Researcher: The target is a bacterial DUF2442 domain-containing protein: MQWDVVEVKLCGEYALQVRFRDGVEGRVSFLPSFFRGVFASLKDQAQFNQVRLIEGVVTWPGELDLAPDAMHDEIKRNGHWLLA

The starting nanobody, numbered sequentially along its chain, is: EVQLVESGGGLVQPGGSLRLSCAASGFEFKIFDMSWVRQAPGKGLEWVATIGAFGTYIYYVDSVKGRFTISRDNAKKSLYLQMNSLRAEDTAVYYCARVNRYYEGGQTTLEIDHRGQGTLVTVSS

Predicted structure:
Amino acid sequence: MQWDVVEVKLCGEYALQVRFRDGVEGRVSFLPSFFRGVFASLKDQAQFNQVRLIEGVVTWPGELDLAPDAMHDEIKRNGHWLLA
Amino acid sequence: EVQLVESGGGLVQPGGSLRLSCAASGFEFKIFDMSWVRQAPGKGLEWVATIGAFGTYIYYVDSVKGRFTISRDNAKKSLYLQMNSLRAEDTAVYYCARVNRYYEGGQTTLEIDHRGQGTLVTVSS
């Protein structure tokens, strides 16, 4: 993929540190208000902590994922991505 | 710029209490995990307590469990440490710290991102 994530780490309460293949890296943080709709289950910290990479995509159980291109754009532009 | 300003330190007798405060500015306080760390004279830094951004993670070093309480007020951008039943070994400079808390393979690693200048706590007769 053009914007493959190659590393994801839990780095805080509702927070991830990510690094892309091209060396772009940054923090992805979530306000609790983000956990609605299909993402509602991730408000449970035990579920959030099951984050992993599948083929360069940050993914949780239940096929929940974050678009790598949007993540790359936000981190490159702002140094981080805050989802609310 | 990130600023963390500690206050509330002082001289107290063994068995006494102090409440430390930390005023944060220059960043989105409510999304960061925060810690109190301390440095006793001639020693390295010791992790005292850590609180997650939204309060679901709380950690204390064993020597302070049951005596110290970490708390935060995200609306006031403030971090607190209530210290009760103080002992001579609690004498140290206490630092408010913004931290990255990594969890991997059942292990937690803390990394200080920023810290304040510290506030001195002296526990002595």

Modeller: Every structure here, and every gain, loss or tie in binding, is a computational estimate rather than a measurement.

Researcher: How does the nanobody's Asp33→Gln mutant compare with the starting design, our template?

Modeller: It probably underperforms the template by a wide margin. Asp33, in CDR1, rests against the target's Gly12 and hydrogen-bonds to the backbone of its Glu13, despite lying near that residue's negative charge. Glutamine removes the charge conflict, yet the mutant has no reliable placement on the target. I infer that aspartate's short reach and hydrogen bond are worth more than the repulsion costs.

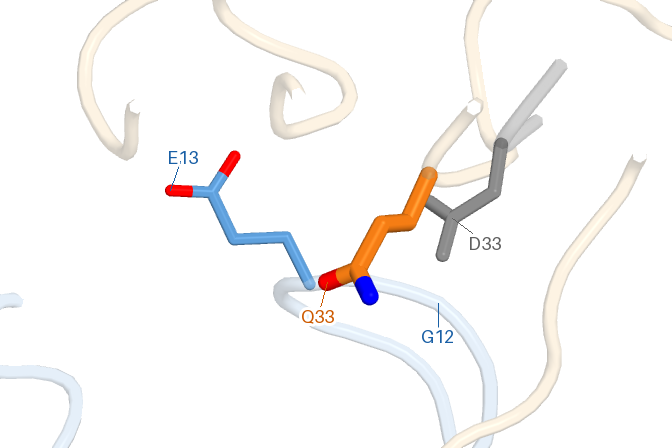
Asp33→Gln beside target Gly12 and Glu13, with the old side chain gray, the new one orange and target residues blue. The close-ups each come from a single predicted structure, whose polar contacts are dashed; the description keeps to bonds found in a majority of the models.

Researcher: Good or bad for binding: Asn100→His, in CDR3?

Modeller: Very bad, by prediction. Asn100 hydrogen-bonds to Arg27 on a target strand, and with histidine no dependable complex emerges. Asparagine's amide oxygen is a natural acceptor for arginine. Histidine can also accept a hydrogen bond, but its larger ring may not fit at the required angle.

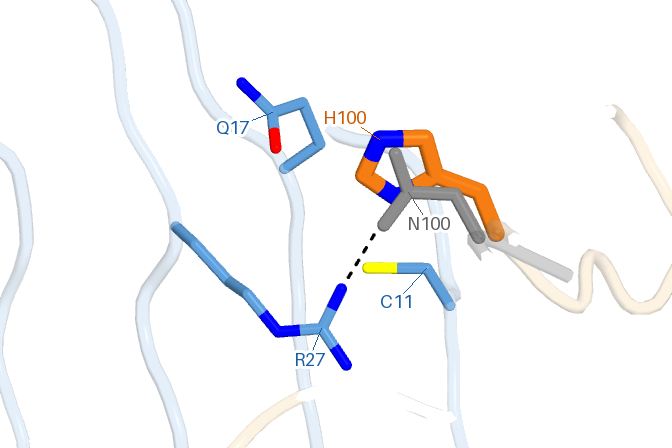
Asn100→His with target Cys11, Gln17 and Arg27.

Researcher: What happens to binding in the Tyr102→Arg mutant?

Modeller: It likely drops steeply. This CDR3 tyrosine lies against the target's Lys9 and Cys11, whereas the mutant's position is uncertain. An aromatic ring suits lysine's hydrocarbon stem and cysteine's sulfur. Arginine gives up that ring and would bring a positive charge toward the lysine, which could explain the loss.

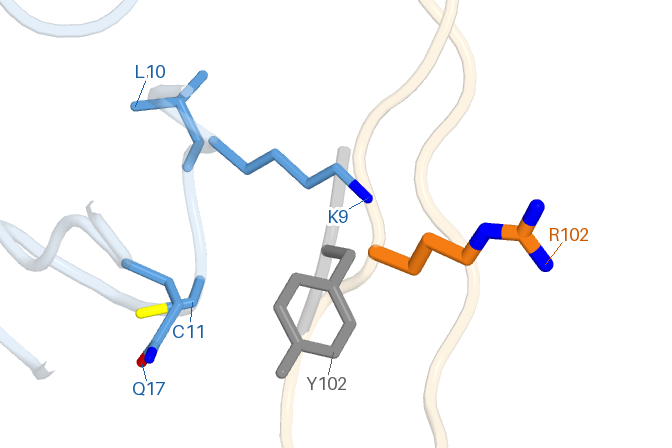
Tyr102→Arg with target Lys9, Leu10, Cys11 and Gln17.

Researcher: Evaluate Phe54→Ile, in CDR2, against the template.

Modeller: It probably falls short of the template. Phe54 nestles among the target's Glu13, Tyr14, Leu31 and Pro32, while its backbone hydrogen-bonds to that glutamate. The isoleucine mutant has no convincing docked arrangement. Since isoleucine is also hydrophobic, this patch seems to need something more, perhaps the reach and flat face of a ring.

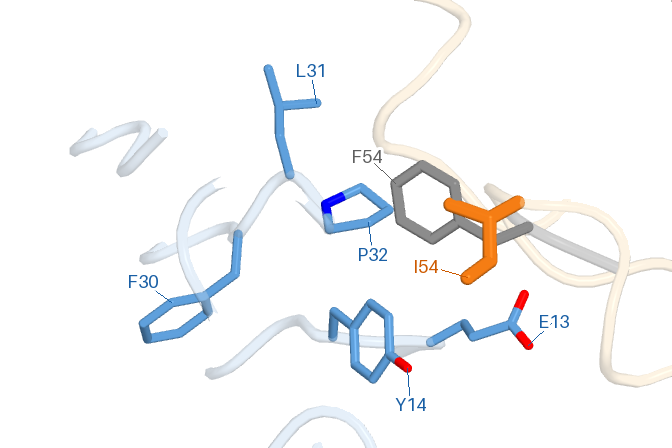
Phe54→Ile among target Glu13, Tyr14, Phe30, Leu31 and Pro32.

Researcher: Is Ile31→Gln good or bad for binding?

Modeller: Bad, with a large predicted loss. Ile31 in CDR1 touches the target's Ser29 and Leu82, and its backbone hydrogen-bonds to target Arg27. With glutamine, the binding geometry is unresolved. A flexible polar amide is presumably a poor substitute for a compact nonpolar group next to leucine.

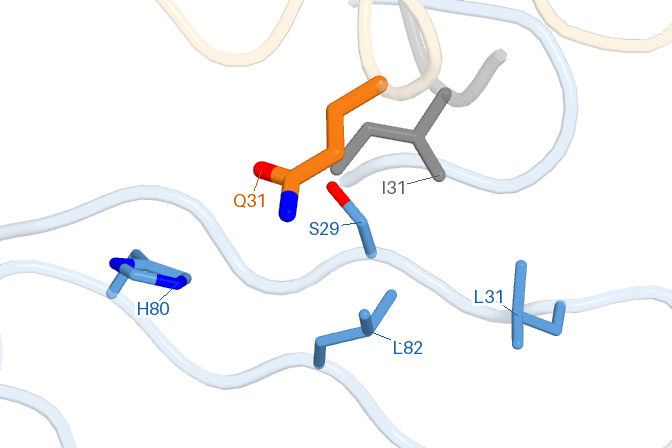
Ile31→Gln with target Ser29, Leu31, His80 and Leu82.

Researcher: What does Ala53→Arg do to binding?

Modeller: It likely weakens it greatly. Ala53 in CDR2 hydrogen-bonds through its backbone to the target's Glu13. Arginine might look like a partner for that acid, but the mutant finds no trustworthy fit. The likely difficulty is space, since a long side chain replacing a methyl group could push the loop away.

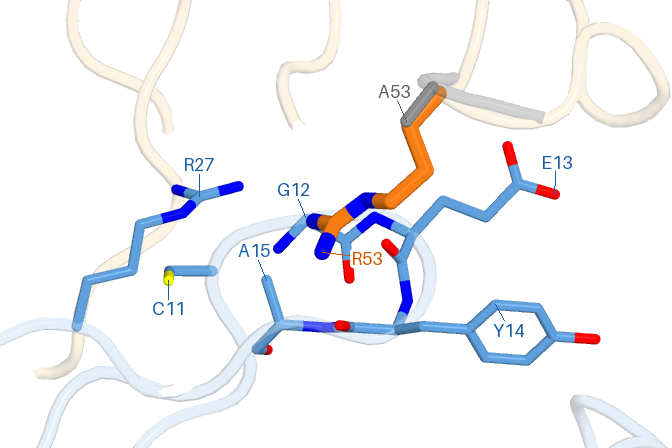
Ala53→Arg laid onto the template's pose, near target Gly12, Glu13, Tyr14 and Arg27.

Researcher: How does Gly52→Lys fare against the template?

Modeller: It probably does far worse. Gly52 in CDR2 only grazes the target's Glu13, and the lysine mutant cannot be placed with any certainty. Again, adding a positive charge near the glutamate fails to help. Glycine may matter because it takes up so little room, or because it allows the loop's shape.

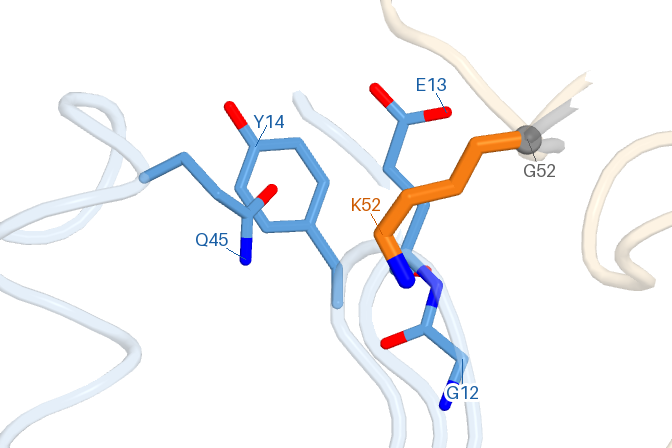
Gly52→Lys laid onto the template's pose, near target Gly12, Glu13, Tyr14 and Gln45.

Researcher: Good or bad for binding: Thr56→Leu, also in CDR2?

Modeller: Good, according to the prediction, so this mutant becomes the template. Thr56 touches the target's Glu13 and hydrogen-bonds to it through backbone and side chain. Leucine loses the side-chain bond, keeps the rest and reaches target Tyr14, whose ring suits a nonpolar neighbour. Elsewhere, the nanobody's Tyr57 gains a backbone hydrogen bond to that glutamate, and its Asp33 is no longer close to the glutamate's charge. Added packing and a better seated loop may both contribute.

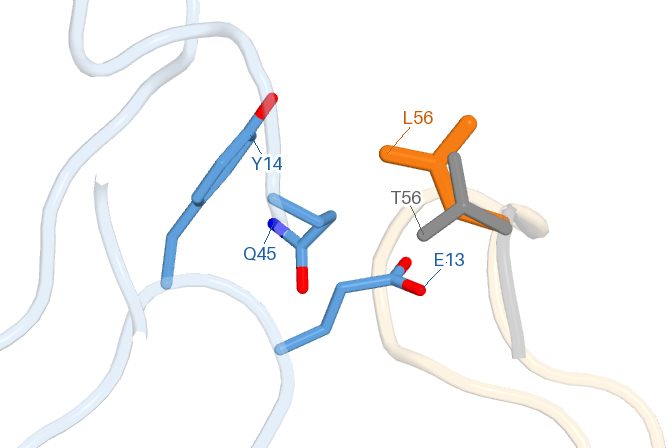
Thr56→Leu with target Glu13, Tyr14 and Gln45.

Researcher: What happens to binding with Gly55→Ser next door?

Modeller: It likely goes up, and Ser55 joins Leu56 in the template. Glycine and serine make the same backbone hydrogen bond to the target's Glu13, so the contacts don't explain the gain. One possibility is that the less flexible serine helps hold CDR2 in its bound shape.

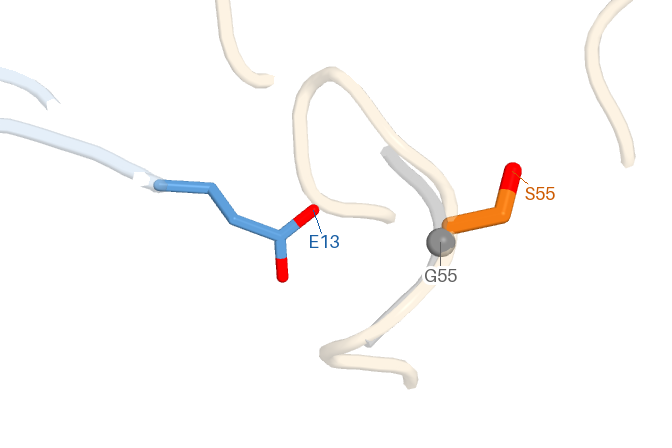
Gly55→Ser beside target Glu13.

Researcher: Evaluate how Phe32→Trp, in CDR1, affects this template.

Modeller: The mutant probably outperforms it, and the swap is carried forward too. Either ring lies against the target's Arg27, and no new partner appears. Tryptophan's broader, more electron-rich face generally makes stronger cation–π interactions with arginine, a plausible reason that the contacts alone cannot establish.

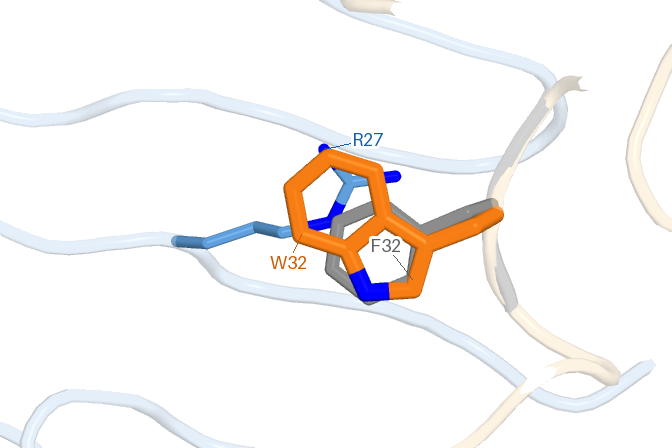
Phe32→Trp beside target Arg27.

Researcher: Is Tyr57→Pro good or bad for binding?

Modeller: It is predicted to be very bad. The backbone of Tyr57 in CDR2 hydrogen-bonds to the target's Glu13, and the proline mutant has no well-defined binding mode. Proline lacks the backbone NH that a carboxylate needs as a donor, and it restricts the chain's angles. Either feature could disrupt the loop's hold.

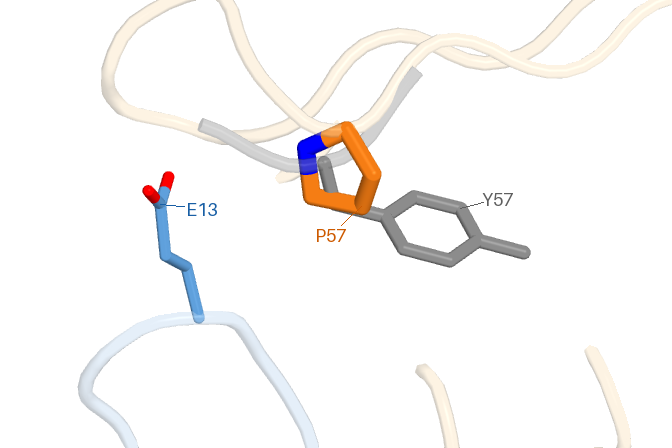
Tyr57→Pro beside target Glu13.

Researcher: What happens to binding in the Asp33→Ser mutant?

Modeller: It likely falls sharply. Aspartate sits against the target's Gly12 and bonds to the backbone of its Glu13, while serine merely brushes the glycine and loses the bond. The nanobody's Ser55 also loses its backbone bond to the glutamate, although its Ile31 picks up contact with target Leu82. With glutamine and serine both faring badly, this position appears to need aspartate's particular length and hydrogen-bonding ability.

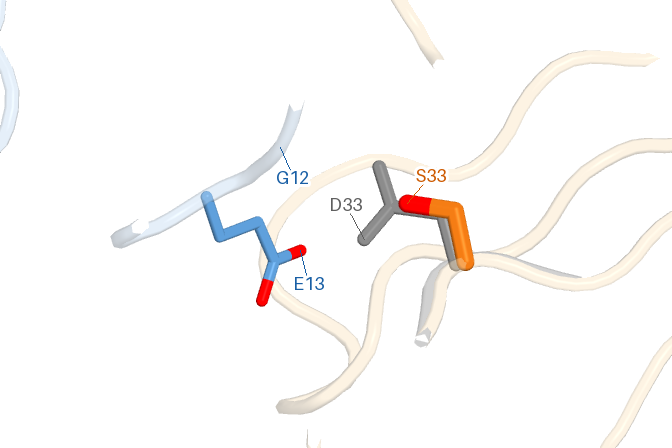
Asp33→Ser with target Gly12 and Glu13.

Researcher: How does Ala53→Leu compare with the template?

Modeller: It probably lags far behind. Alanine's backbone bonds to the target's Glu13, but with leucine there is no credible complex to inspect. A nonpolar replacement fares as poorly as the charged arginine, which points to bulk as the shared problem.

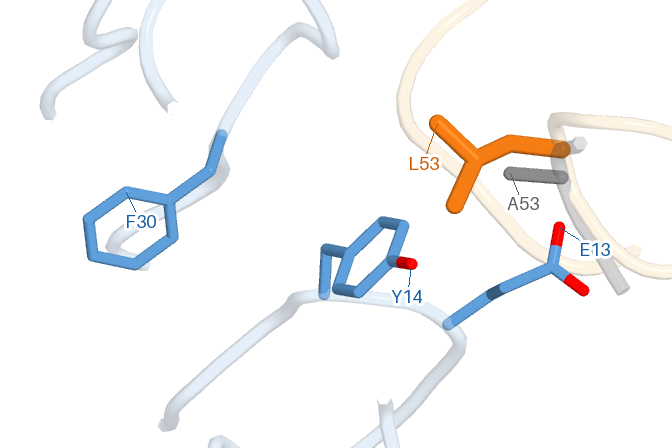
Ala53→Leu with target Glu13, Tyr14 and Phe30.

Researcher: Good or bad for binding: Leu56→Thr, now that the nanobody carries Ser55 and Trp32?

Modeller: Bad, as modelled, so leucine stays. In this template it touches the target's Glu13, Tyr14 and Gln45. Threonine keeps the glutamate contacts and restores a side-chain hydrogen bond there, but loses the tyrosine and glutamine. The nanobody's Asp33 is again near the glutamate's charge, and its Tyr103 gains contact with target Asn49. In both backgrounds, leucine's wider packing seems more useful than threonine's hydroxyl.

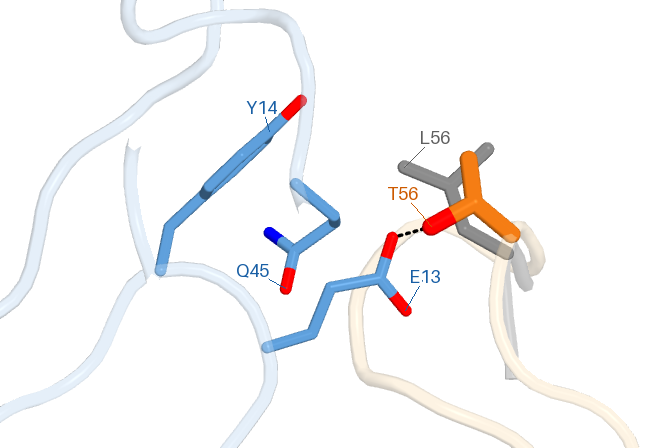
Leu56→Thr with target Glu13, Tyr14 and Gln45.

Researcher: What does Glu28→Tyr, in CDR1, do to binding?

Modeller: Binding likely stays put, and the template keeps Glu28. The glutamate has no persistent contact with the target, while tyrosine leans on the target's Leu82. That contact may be too exposed at the rim of the interface to add much.

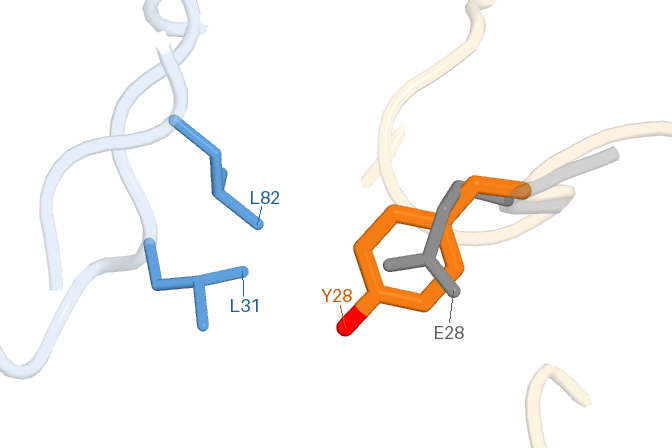
Glu28→Tyr with target Leu31 and Leu82.

Researcher: Evaluate Arg101→Leu, in CDR3, against the template.

Modeller: It probably underperforms by a long way. Arg101 forms backbone-to-backbone hydrogen bonds with the target's Cys11 and Gly12, and leucine retains only the pairing with the cysteine. The nanobody's Asn100 gains contact with that cysteine, but its Lys30 and Leu56 lose touch with target Leu31 and Gln45, respectively. Changes across all the CDRs suggest that the swap shifts how the whole nanobody sits.

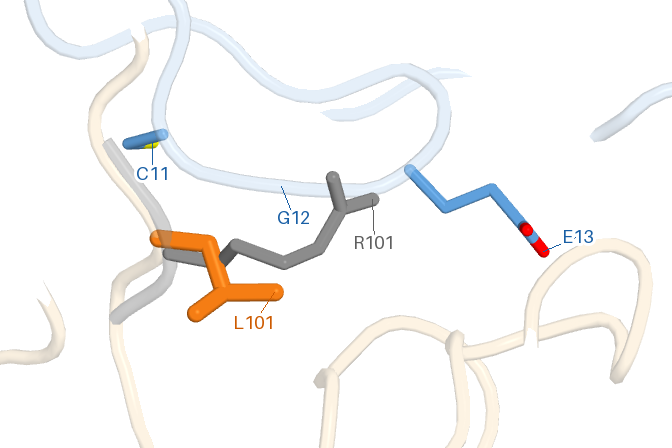
Arg101→Leu with target Cys11, Gly12 and Glu13.

Researcher: And is Arg101→Asn good or bad for binding?

Modeller: Bad, though the predicted loss is smaller than with leucine. Asparagine likewise keeps the backbone pairing with the target's Cys11 and loses it with Gly12. Here the nanobody's Tyr57 gains packing against target Glu13 and a hydrogen bond to its backbone, perhaps partly compensating. Both mutants suggest that arginine's side chain helps position the CDR3 backbone.

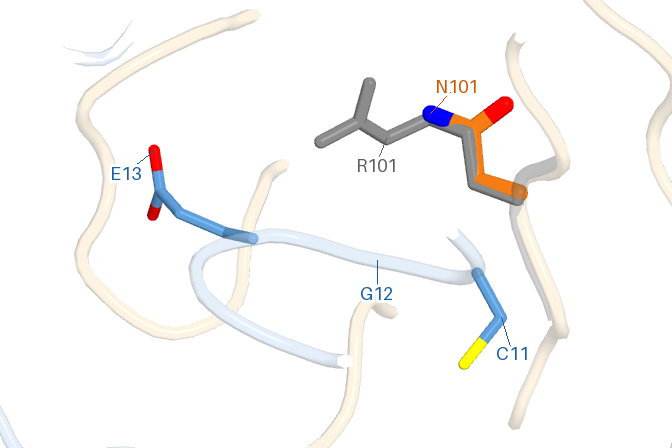
Arg101→Asn with target Cys11, Gly12 and Glu13.

Researcher: Which design ranks highest overall?

Modeller: The template carrying Phe32→Trp, Gly55→Ser and Thr56→Leu. It is predicted to bind far better than the start, and its interface is modelled with confidence. Its sequence is: EVQLVESGGGLVQPGGSLRLSCAASGFEFKIWDMSWVRQAPGKGLEWVATIGAFSLYIYYVDSVKGRFTISRDNAKKSLYLQMNSLRAEDTAVYYCARVNRYYEGGQTTLEIDHRGQGTLVTVSS

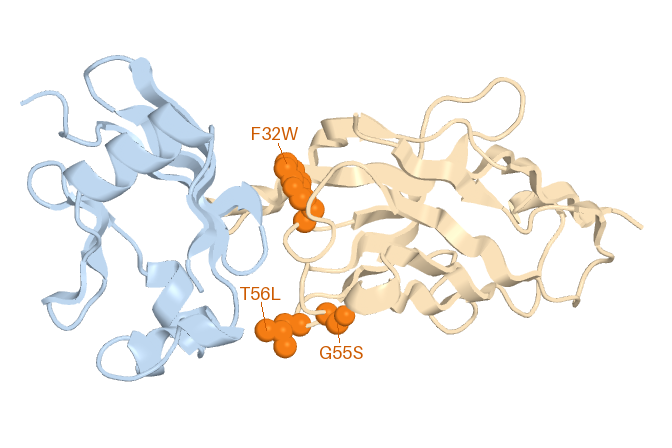
The whole final complex, with the target pale blue, the nanobody pale orange and the side chains changed from the start as orange spheres.

Researcher: What does this target want from a binder?

Modeller: The predictions favor a CDR2 that cradles the target's Glu13 with backbone hydrogen bonds from nanobody positions 53 to 57. That loop does best with small residues at 52 and 53, serine over glycine at 55, and a backbone NH at 57. Its aromatic Phe54 and nonpolar Leu56 supply the packing around the target's Tyr14.

In CDR1, they favor a hydrophobic residue at 31, a broad aromatic ring at 32 against the target's Arg27, and aspartate at 33 to meet the target's backbone. In CDR3, they favor Asn100 for its bond to the same arginine, Arg101 for backbone pairing with target Cys11 and Gly12, and Tyr102 against target Lys9 and Cys11.

They disfavor bulk at nanobody positions 52 and 53, even with a charge that complements the nearby glutamate, as well as proline at 57 and arginine at 102. Trading away Asp33 to relieve repulsion is also expected to cost binding, and a residue that contacts the target through its backbone may still need its particular side chain.